The target is an NTF2 domain-containing protein from the fungal family Physalacriaceae, and the sequence used here may be just one domain of it.

Target sequence: MVAYEPPANASPIVQTFAAYINALGAFDSEGISANLDDEAFEFNVLPQAMATVKWKKQEYVAHLQETVFVTLNGGLSMTVHEIIEADNALAVYLQTDGMSKLGTPFNNEYVFMVRFVPSKMPGELPKIGMCKVFGNSAFSRDFRAEEEKKKEAK

The starting design is a helical minibinder of 65 residues: SEELEEIAEELMEELEDLIEMYRKAVEDAANGDSEGEFIAAVLKFVIEMVARELREVLAQIEANS

Predicted structure:
């Protein structure tokens, strides 16, 4: 598993994103939760072809625990290709690389649109208040189909 | 196969919608809207990803024919 290393002089929002994405790659629920705002956090998966569900923080973390962490084997490598930083917002193009427990490669790319809640105290890092993720829907369908075939062949 | 062709059609429709949204965001940015500039950057990444995805699906359809 390869973690994302932000630049030494990364802005506070890039530091929060790096902590979040690395916790996600490590399947670390506490690390994920630590970077998400308790009240504001909402999560969406796009594009439109997939069912669009707004998850609050608890629902999002539970979903990861019940699906991603159960299906995938031990973590995901995170390769950040590009970050565009705006005021309290990031656009991130990244790739995940991993393997399911049944031996199916999980190599997908994503665009993250992330918005932050400003820190309430000097010296505290901001937390993520919204995350929208665009993934490769064809890959996701192929991955699920292959997983289903492997389950039935058992 | 029929599933791959359905996926290609969905991706083409998504791409058309994304390009229209991108043109709107670029126009807003040209009018000095910093939110438009950020949205255009996000959409540029998404458009490039969807276009690559579509090319891969079309290549699979060709390989299966």
């Amino acid at each position: 598993m390869v973690a994302y290393e932000p630049p030494a002089n990364a802005s506070p929002i890039v530091q929060t994103f790096a902590a979040y994405i690395n916790a996600l790659g490590a399947f670390d629920s506490e690390g994920i939760s630590a970077n998400l705002d308790d009240e504001a956090f909402e999560f969406n998966v796009l594009p439109q072809a997939m069912a669009t569900v707004k998850w609050k923080k608890q629902e999002y973390v539970a979903h990861l625990q019940e699906t991603v962490f159960v299906t995938l084997n031990g973590g995901l490598s995170m390769t950040v290709h590009e970050i565009i930083e705006a005021d309290n917002a990031l656009a991130v193009y990244l790739q995940t690389d991993g393997m399911s427990k049944l031996g199916t490669p999980f190599n997908n790319e994503y665009v993250f649109m992330v918005r932050f809640v400003p820190s309430k105290m000097p010296g505290e890092l901001p937390k993520i208040g919204m995350c929208k993720v665009f993934g490769n829907s064809a890959f996701s369908r192929d991955f699920r189909a292959e997983e289903e075939k492997k389950k039935e062949a058992k | 196969s029929e599933e791959l062709e359905e996926i290609a059609e969905e991706l083409m429709e998504e791409l058309e919608d994304l390009i229209e949204m991108y043109r709107k965001a670029v126009e807003d940015a040209a009018n000095g809207d910093s939110e438009g500039e950020f949205i255009a950057a996000v959409l540029k990444f998404v458009i490039e990803m969807v276009a690559r995805e579509l090319r891969e699906v079309l290549a699979q359809i060709e390989a299966n024919s």

The site spans a sheet of strands, with hydrophobic residues such as I84, V111, M113 and F134 beside the charged E109 and R115. Next to the sheet lie a loop carrying P47 and a helix carrying S137, A138 and R141. The binder's second helix runs across the sheet, and its first faces P47 and R141.

Every structure and binding change here comes from a computer model, not from measurement. Each candidate is built on the best design so far, the current lead, and compared with it. Swap positions refer to the binder, while named residues are the target's unless marked otherwise.

What does M to Q at position 49 do? This methionine in the second helix rests against E109, Y110, V111, F134 and G135. The swap is expected to reduce affinity, and the starting design stays in the lead. The model cannot place the candidate with confidence. Glutamine is similar in length, but its polar amide probably suits this largely hydrophobic patch less well.

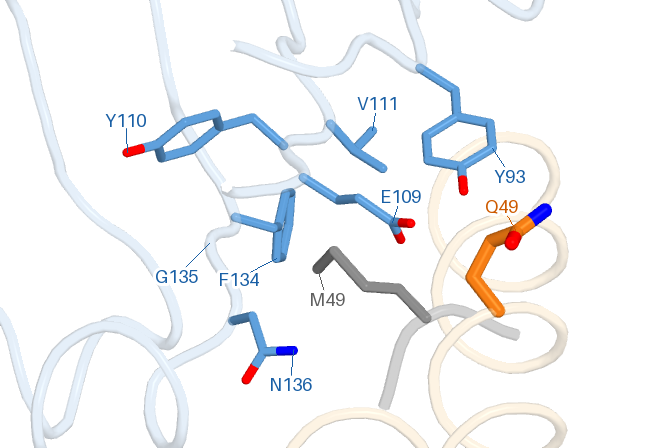
M to Q at position 49 near E109, V111 and F134, with the old side chain gray, the new one orange and target residues blue. Only one of the repeated predictions is pictured each time, with dashes for its possible hydrogen bonds; the text goes by what most predictions agree on, which may be fewer bonds.

How does E to Q at position 35 fare? The glutamate, also in the second helix, forms a salt bridge with R115. This candidate is predicted to bind worse, and no reliable binding geometry emerges. Since glutamine keeps the shape but drops the charge, the attraction to arginine is the likely loss.

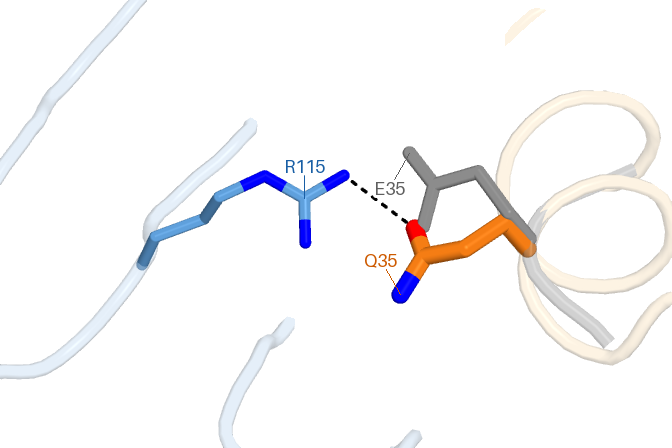
E to Q at position 35, beside R115.

What about E to A at position 53? Farther along the second helix, this glutamate lies against N136 and hydrogen-bonds to the backbone of S137 and A138. The calculation favors the swap, and it becomes the current lead. Alanine only grazes N136 and A138, while the binder's V42 gains contact with A91. Perhaps those hydrogen bonds do not repay the cost of stripping water from a charged group, and alanine also suits a helix well.

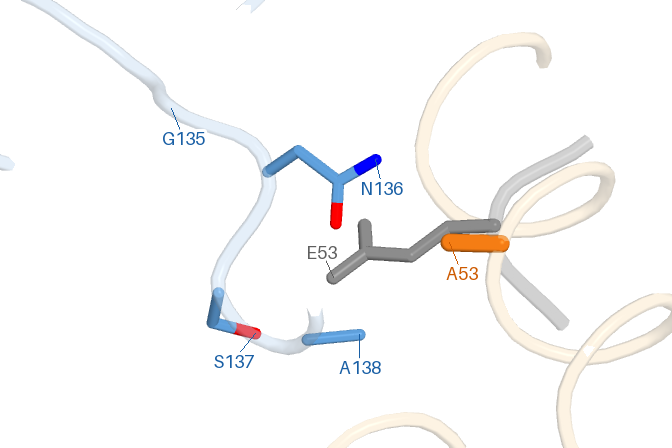
E to A at position 53, near N136, S137 and A138.

What follows from I to E at position 39? This second-helix isoleucine just brushes M113 and R115. The change is expected to hurt and is dropped. Glutamate packs against M113 and forms a salt bridge with R115, and the binder's L43 reaches F134, but its M49 loses V111. The gains may not cover that loss or the cost of putting a charge beside methionine.

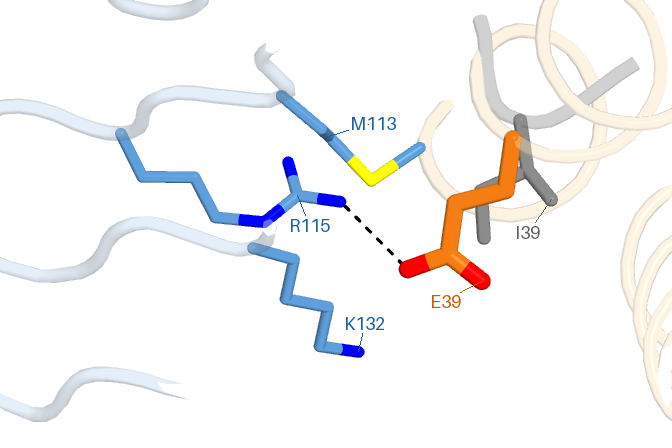
I to E at position 39, with M113, R115 and K132.

How does the calculation treat E to D at position 14? In the first helix, this glutamate leans on P47 and hydrogen-bonds to S137. The swap is disfavored, and the modelled placement is uncertain. Aspartate keeps the charge but is one carbon shorter, so it may not reach these partners. It is also a poorer helix former.

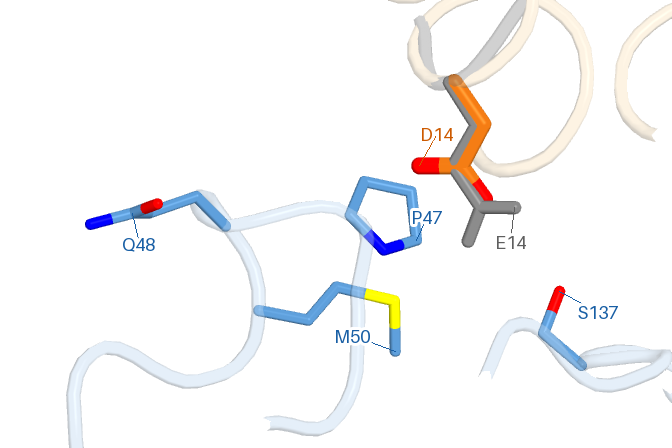
E to D at position 14, near P47, M50 and S137.

What happens when L to Y at position 11 is paired with I to M at position 39? The first-helix leucine lightly touches S137 and A138, as the isoleucine does M113 and R115. Together the swaps are expected to reduce affinity, so neither is kept. No dependable complex is predicted. Tyrosine might crowd the target's helix, but the two effects cannot be separated.

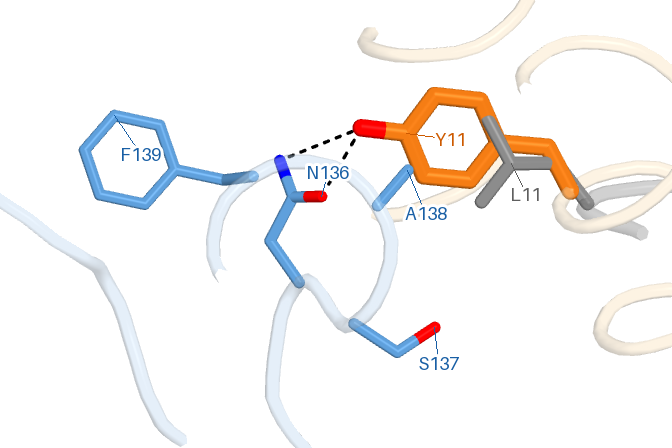
L to Y at position 11, near S137, A138 and F139.

What comes of F to Y at position 38? This second-helix phenylalanine nestles among A86, A89, L90, A91, M113 and R115. Predicted affinity is about the same, and the current lead stands. Tyrosine keeps those neighbors and hydrogen-bonds to the backbone of L90 and V114. The binder's V42 gains F134, while its E10 stops packing against R141. The new bonds may merely offset the cost of burying a hydroxyl.

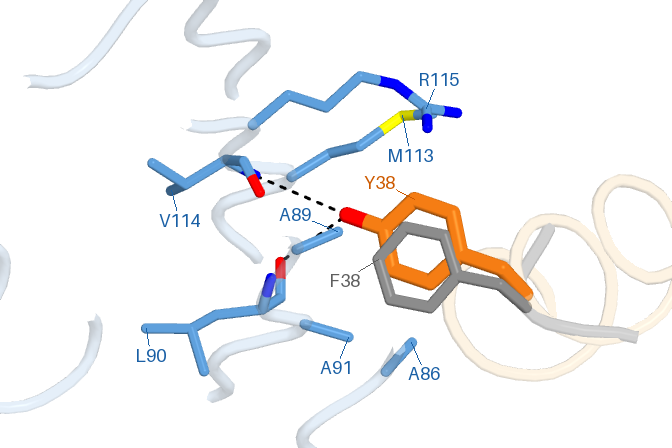
F to Y at position 38, among A89, L90, M113 and V114.

Where does I to L at position 39 leave the design? The isoleucine still sits at the fringe of M113 and R115. The candidate is predicted to bind worse and is set aside. Leucine packs against M113 and the binder's L11 against A138, so the contacts do not explain the result. Isoleucine's particular shape may matter, since an equally hydrophobic isomer does not replace it.

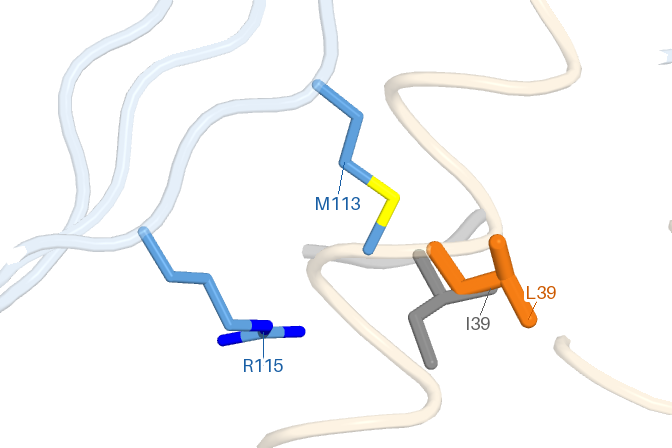
I to L at position 39, beside M113 and R115.

What is the effect of E to L at position 10? This first-helix glutamate lies along R141 and forms a salt bridge with it. The swap is expected to enhance affinity and is carried forward. Leucine packs against both S137 and R141, and the binder's V42 picks up F134. An exposed salt bridge is often worth little, and covering the arginine's hydrocarbon stem may be worth more.

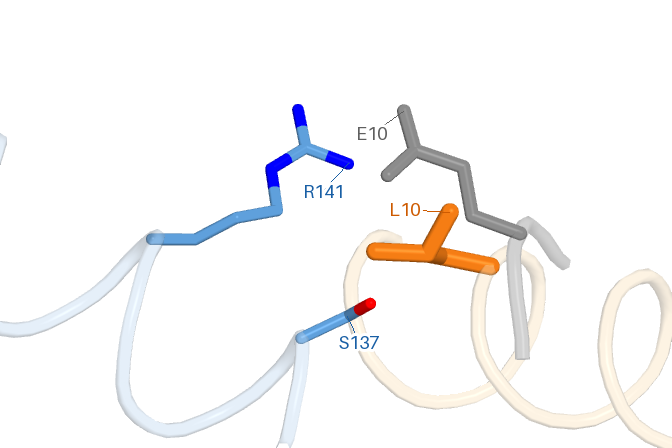
E to L at position 10, with S137 and R141.

How do E to R at position 20 and I to E at position 39 work together? The first-helix glutamate has no lasting contact with the target, and the isoleucine skims M113 and R115. The pair is disfavored by the calculation. Arginine finds no steady partner either, the new glutamate packs against M113 without a salt bridge, and the binder's F45 loses Y93. The earlier result casts suspicion on position 39, though this pair cannot settle it.

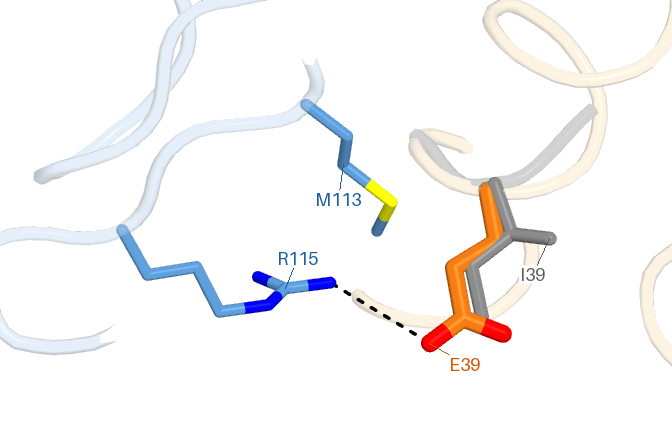
I to E at position 39, near M113 and R115.

And I to E at position 39 by itself, in the current lead? The isoleucine's contact with M113 and R115 is faint, as before. The swap is expected to hurt, so it needs no accompanying change at position 20 to do so. Glutamate meets M113 and the binder's L18 gains P47, but its V42 loses A91 and its F45 loses Y93. A charge here may unsettle the helix's seat on the sheet.

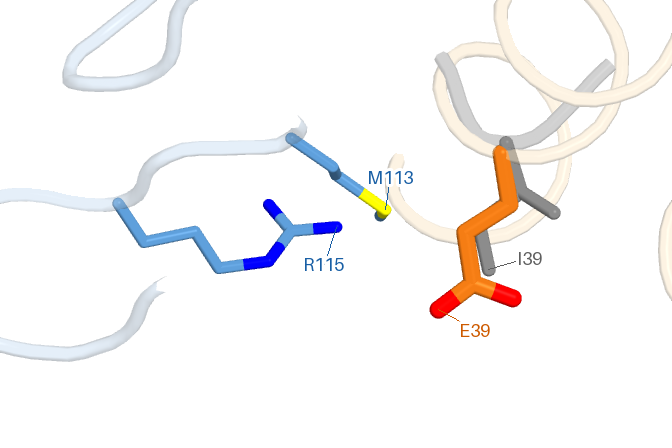
I to E at position 39 as a single swap, with M113 and R115.

What results from L to T at position 43 with M to E at position 49? The second-helix leucine has no consistent target contact, whereas the methionine touches E109, V111, F134, G135 and N136. This candidate is predicted to bind far worse, and the model finds no convincing way to seat it. A negative charge beside E109 and a hydrophobic patch is a plausible cause, in line with the glutamine result, but threonine may also weaken the helix.

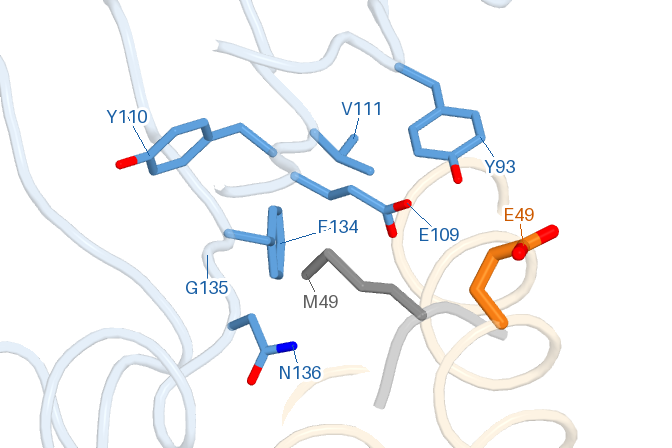
M to E at position 49, near E109, V111 and F134.

What does E to D at position 14 do now that position 10 is leucine? Here the glutamate hydrogen-bonds to S137. The swap is expected to reduce affinity sharply. Once more the complex is too uncertain for its contacts to be read, and the shorter reach remains a likely reason.

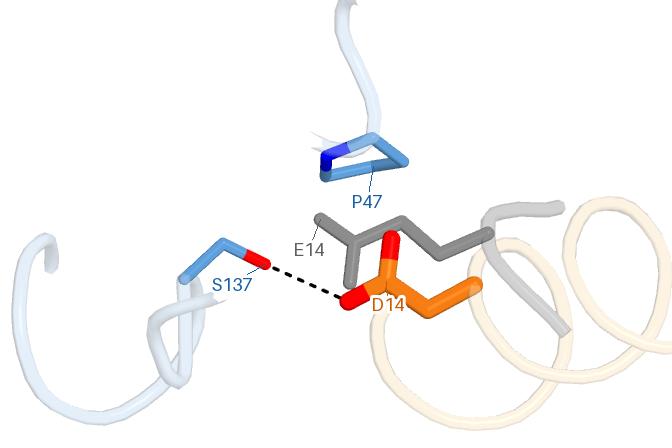
E to D at position 14, with P47 and S137.

How does the design respond to I to S at position 7 with E to S at position 16? Both lie in the first helix, where the isoleucine packs against A138 and the glutamate has no regular target partner. The pair is expected to help, and both swaps enter the current lead. The binder's S7 hydrogen-bonds to R141, its S16 stays clear of the target, and its M49 gains Y110. A small polar residue may suit this edge, but neither swap can be credited alone.

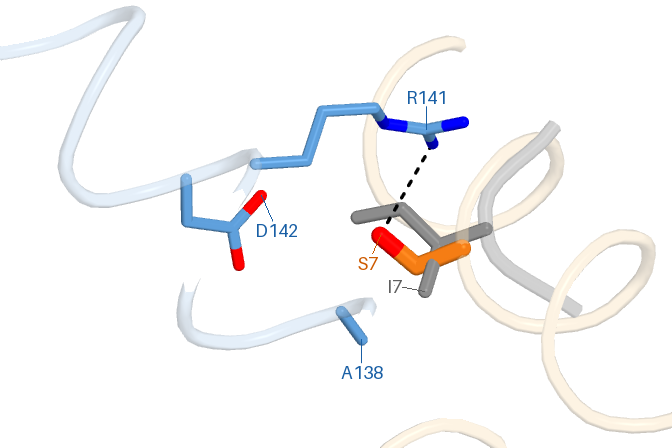
I to S at position 7, near A138, R141 and D142.

What does F to Y at position 38 do in this background? Phenylalanine still occupies the pocket of A86, A89, L90, A91, M113 and R115. The calculation strongly disfavors the swap. Tyrosine hydrogen-bonds to the L90 backbone but not to V114, it loses A91, and the binder's S7 lets go of R141. The hydroxyl seems to break even at best, and here it may be too poorly compensated.

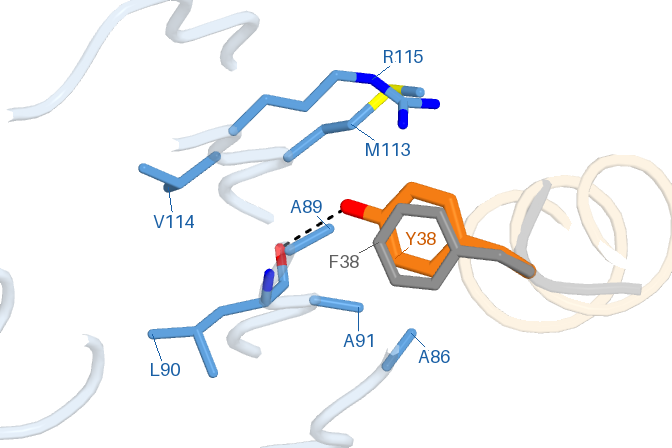
F to Y at position 38, with A89, L90, A91 and M113.

What about V to I at position 42? This second-helix valine sits against A91 and M113. A large drop in affinity is predicted, and the lead keeps valine. Isoleucine touches the same residues, while the binder's L10 gains A138 and its S7 loses the bond to R141. These contacts explain little, though the extra carbon may overfill a tight space.

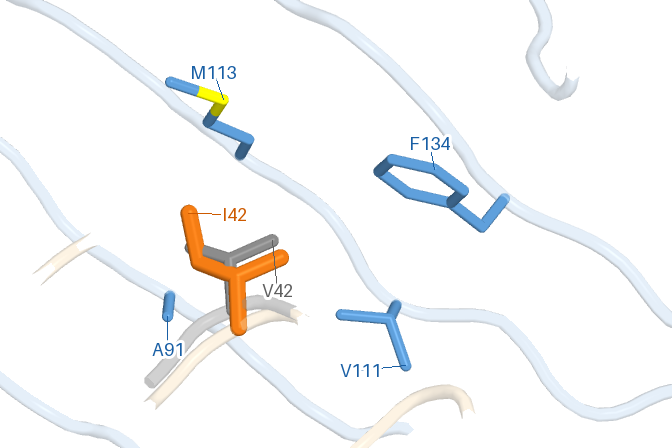
V to I at position 42, among A91, V111, M113 and F134.

How does E to H at position 35 turn out? The glutamate is still paired with R115. The candidate is predicted to bind much worse and has no trustworthy placement. Histidine is mostly neutral, so, like glutamine, it probably cannot replace the salt bridge.

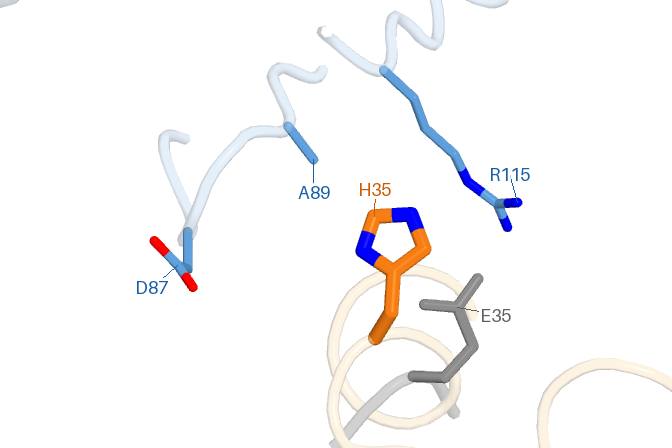
E to H at position 35, near D87, A89 and R115.

What changes with F to L at position 45? This second-helix ring spreads over E82, I84, A91, Y93 and V111. The swap is favored by the calculation and joins the current lead. Leucine gives up E82 but keeps the rest, and the binder's R52 now packs against Y93. The smaller side chain may let the helix settle more comfortably. The bond from the binder's S7 to R141 disappears, so it seems dispensable.

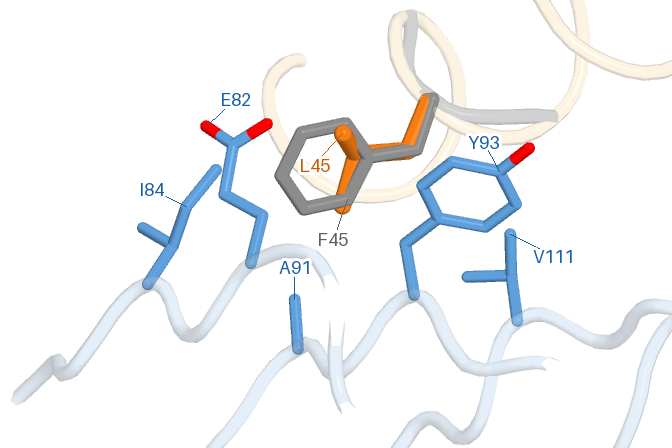
F to L at position 45, among I84, A91, Y93 and V111.

What does E to D at position 35 bring? The glutamate's partner remains R115. Predicted binding is essentially unchanged, and the lead keeps glutamate. Aspartate preserves the salt bridge, suggesting that charge matters more than length here.

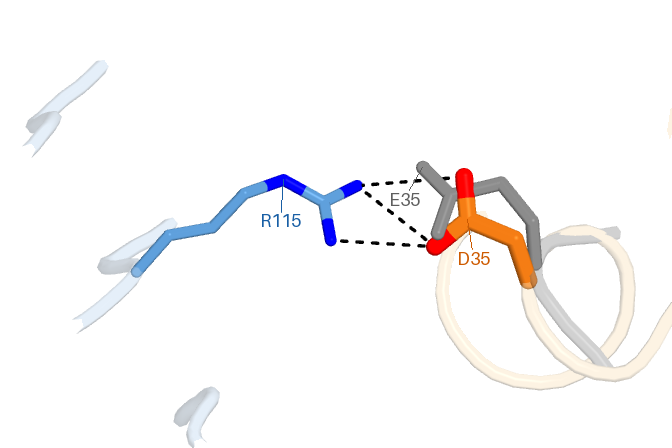
E to D at position 35, facing R115.

The best design overall carries serine at positions 7 and 16, leucine at 10 and 45, and alanine at 53. Its interface is modelled with confidence, and it is predicted to bind far better than the starting design.

Final sequence: SEELEESAELLMEELSDLIEMYRKAVEDAANGDSEGEFIAAVLKLVIEMVARALREVLAQIEANS

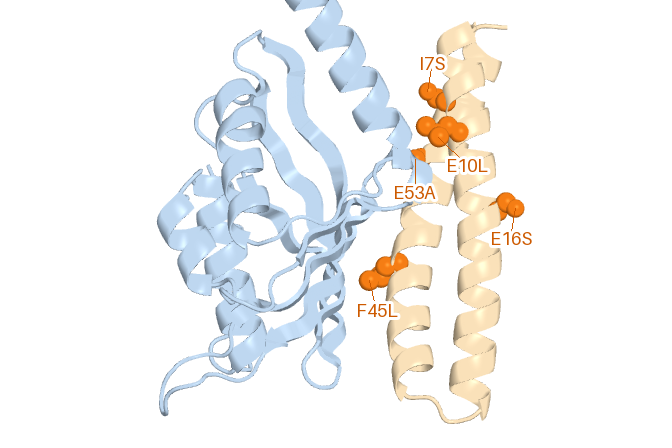
The final complex, with the target pale blue, the binder pale orange and side chains that differ from the start as orange spheres.

The predictions favor a helix that lays well-fitted hydrophobic side chains on the target's sheet: phenylalanine at 38 in the pocket by A89 and M113, valine at 42 against M113 and F134, leucine at 45 over I84 and Y93, and methionine at 49 by V111 and G135. The binder's A41 and V46 complete this surface and its R52 pairs with E109, though none of these is varied. At the margins, the calculation prefers an acid at 35 for R115, a full-length glutamate at 14 for P47 and S137, leucine at 10 against S137, alanine at 53 and isoleucine at 39.

It argues against polar residues at 49, extra bulk at 38, 42 or 45, a neutral residue at 35, aspartate at 14, and glutamate or leucine at 39. An added hydrogen bond or salt bridge is not enough to raise predicted affinity, and fit against the sheet appears to count for more.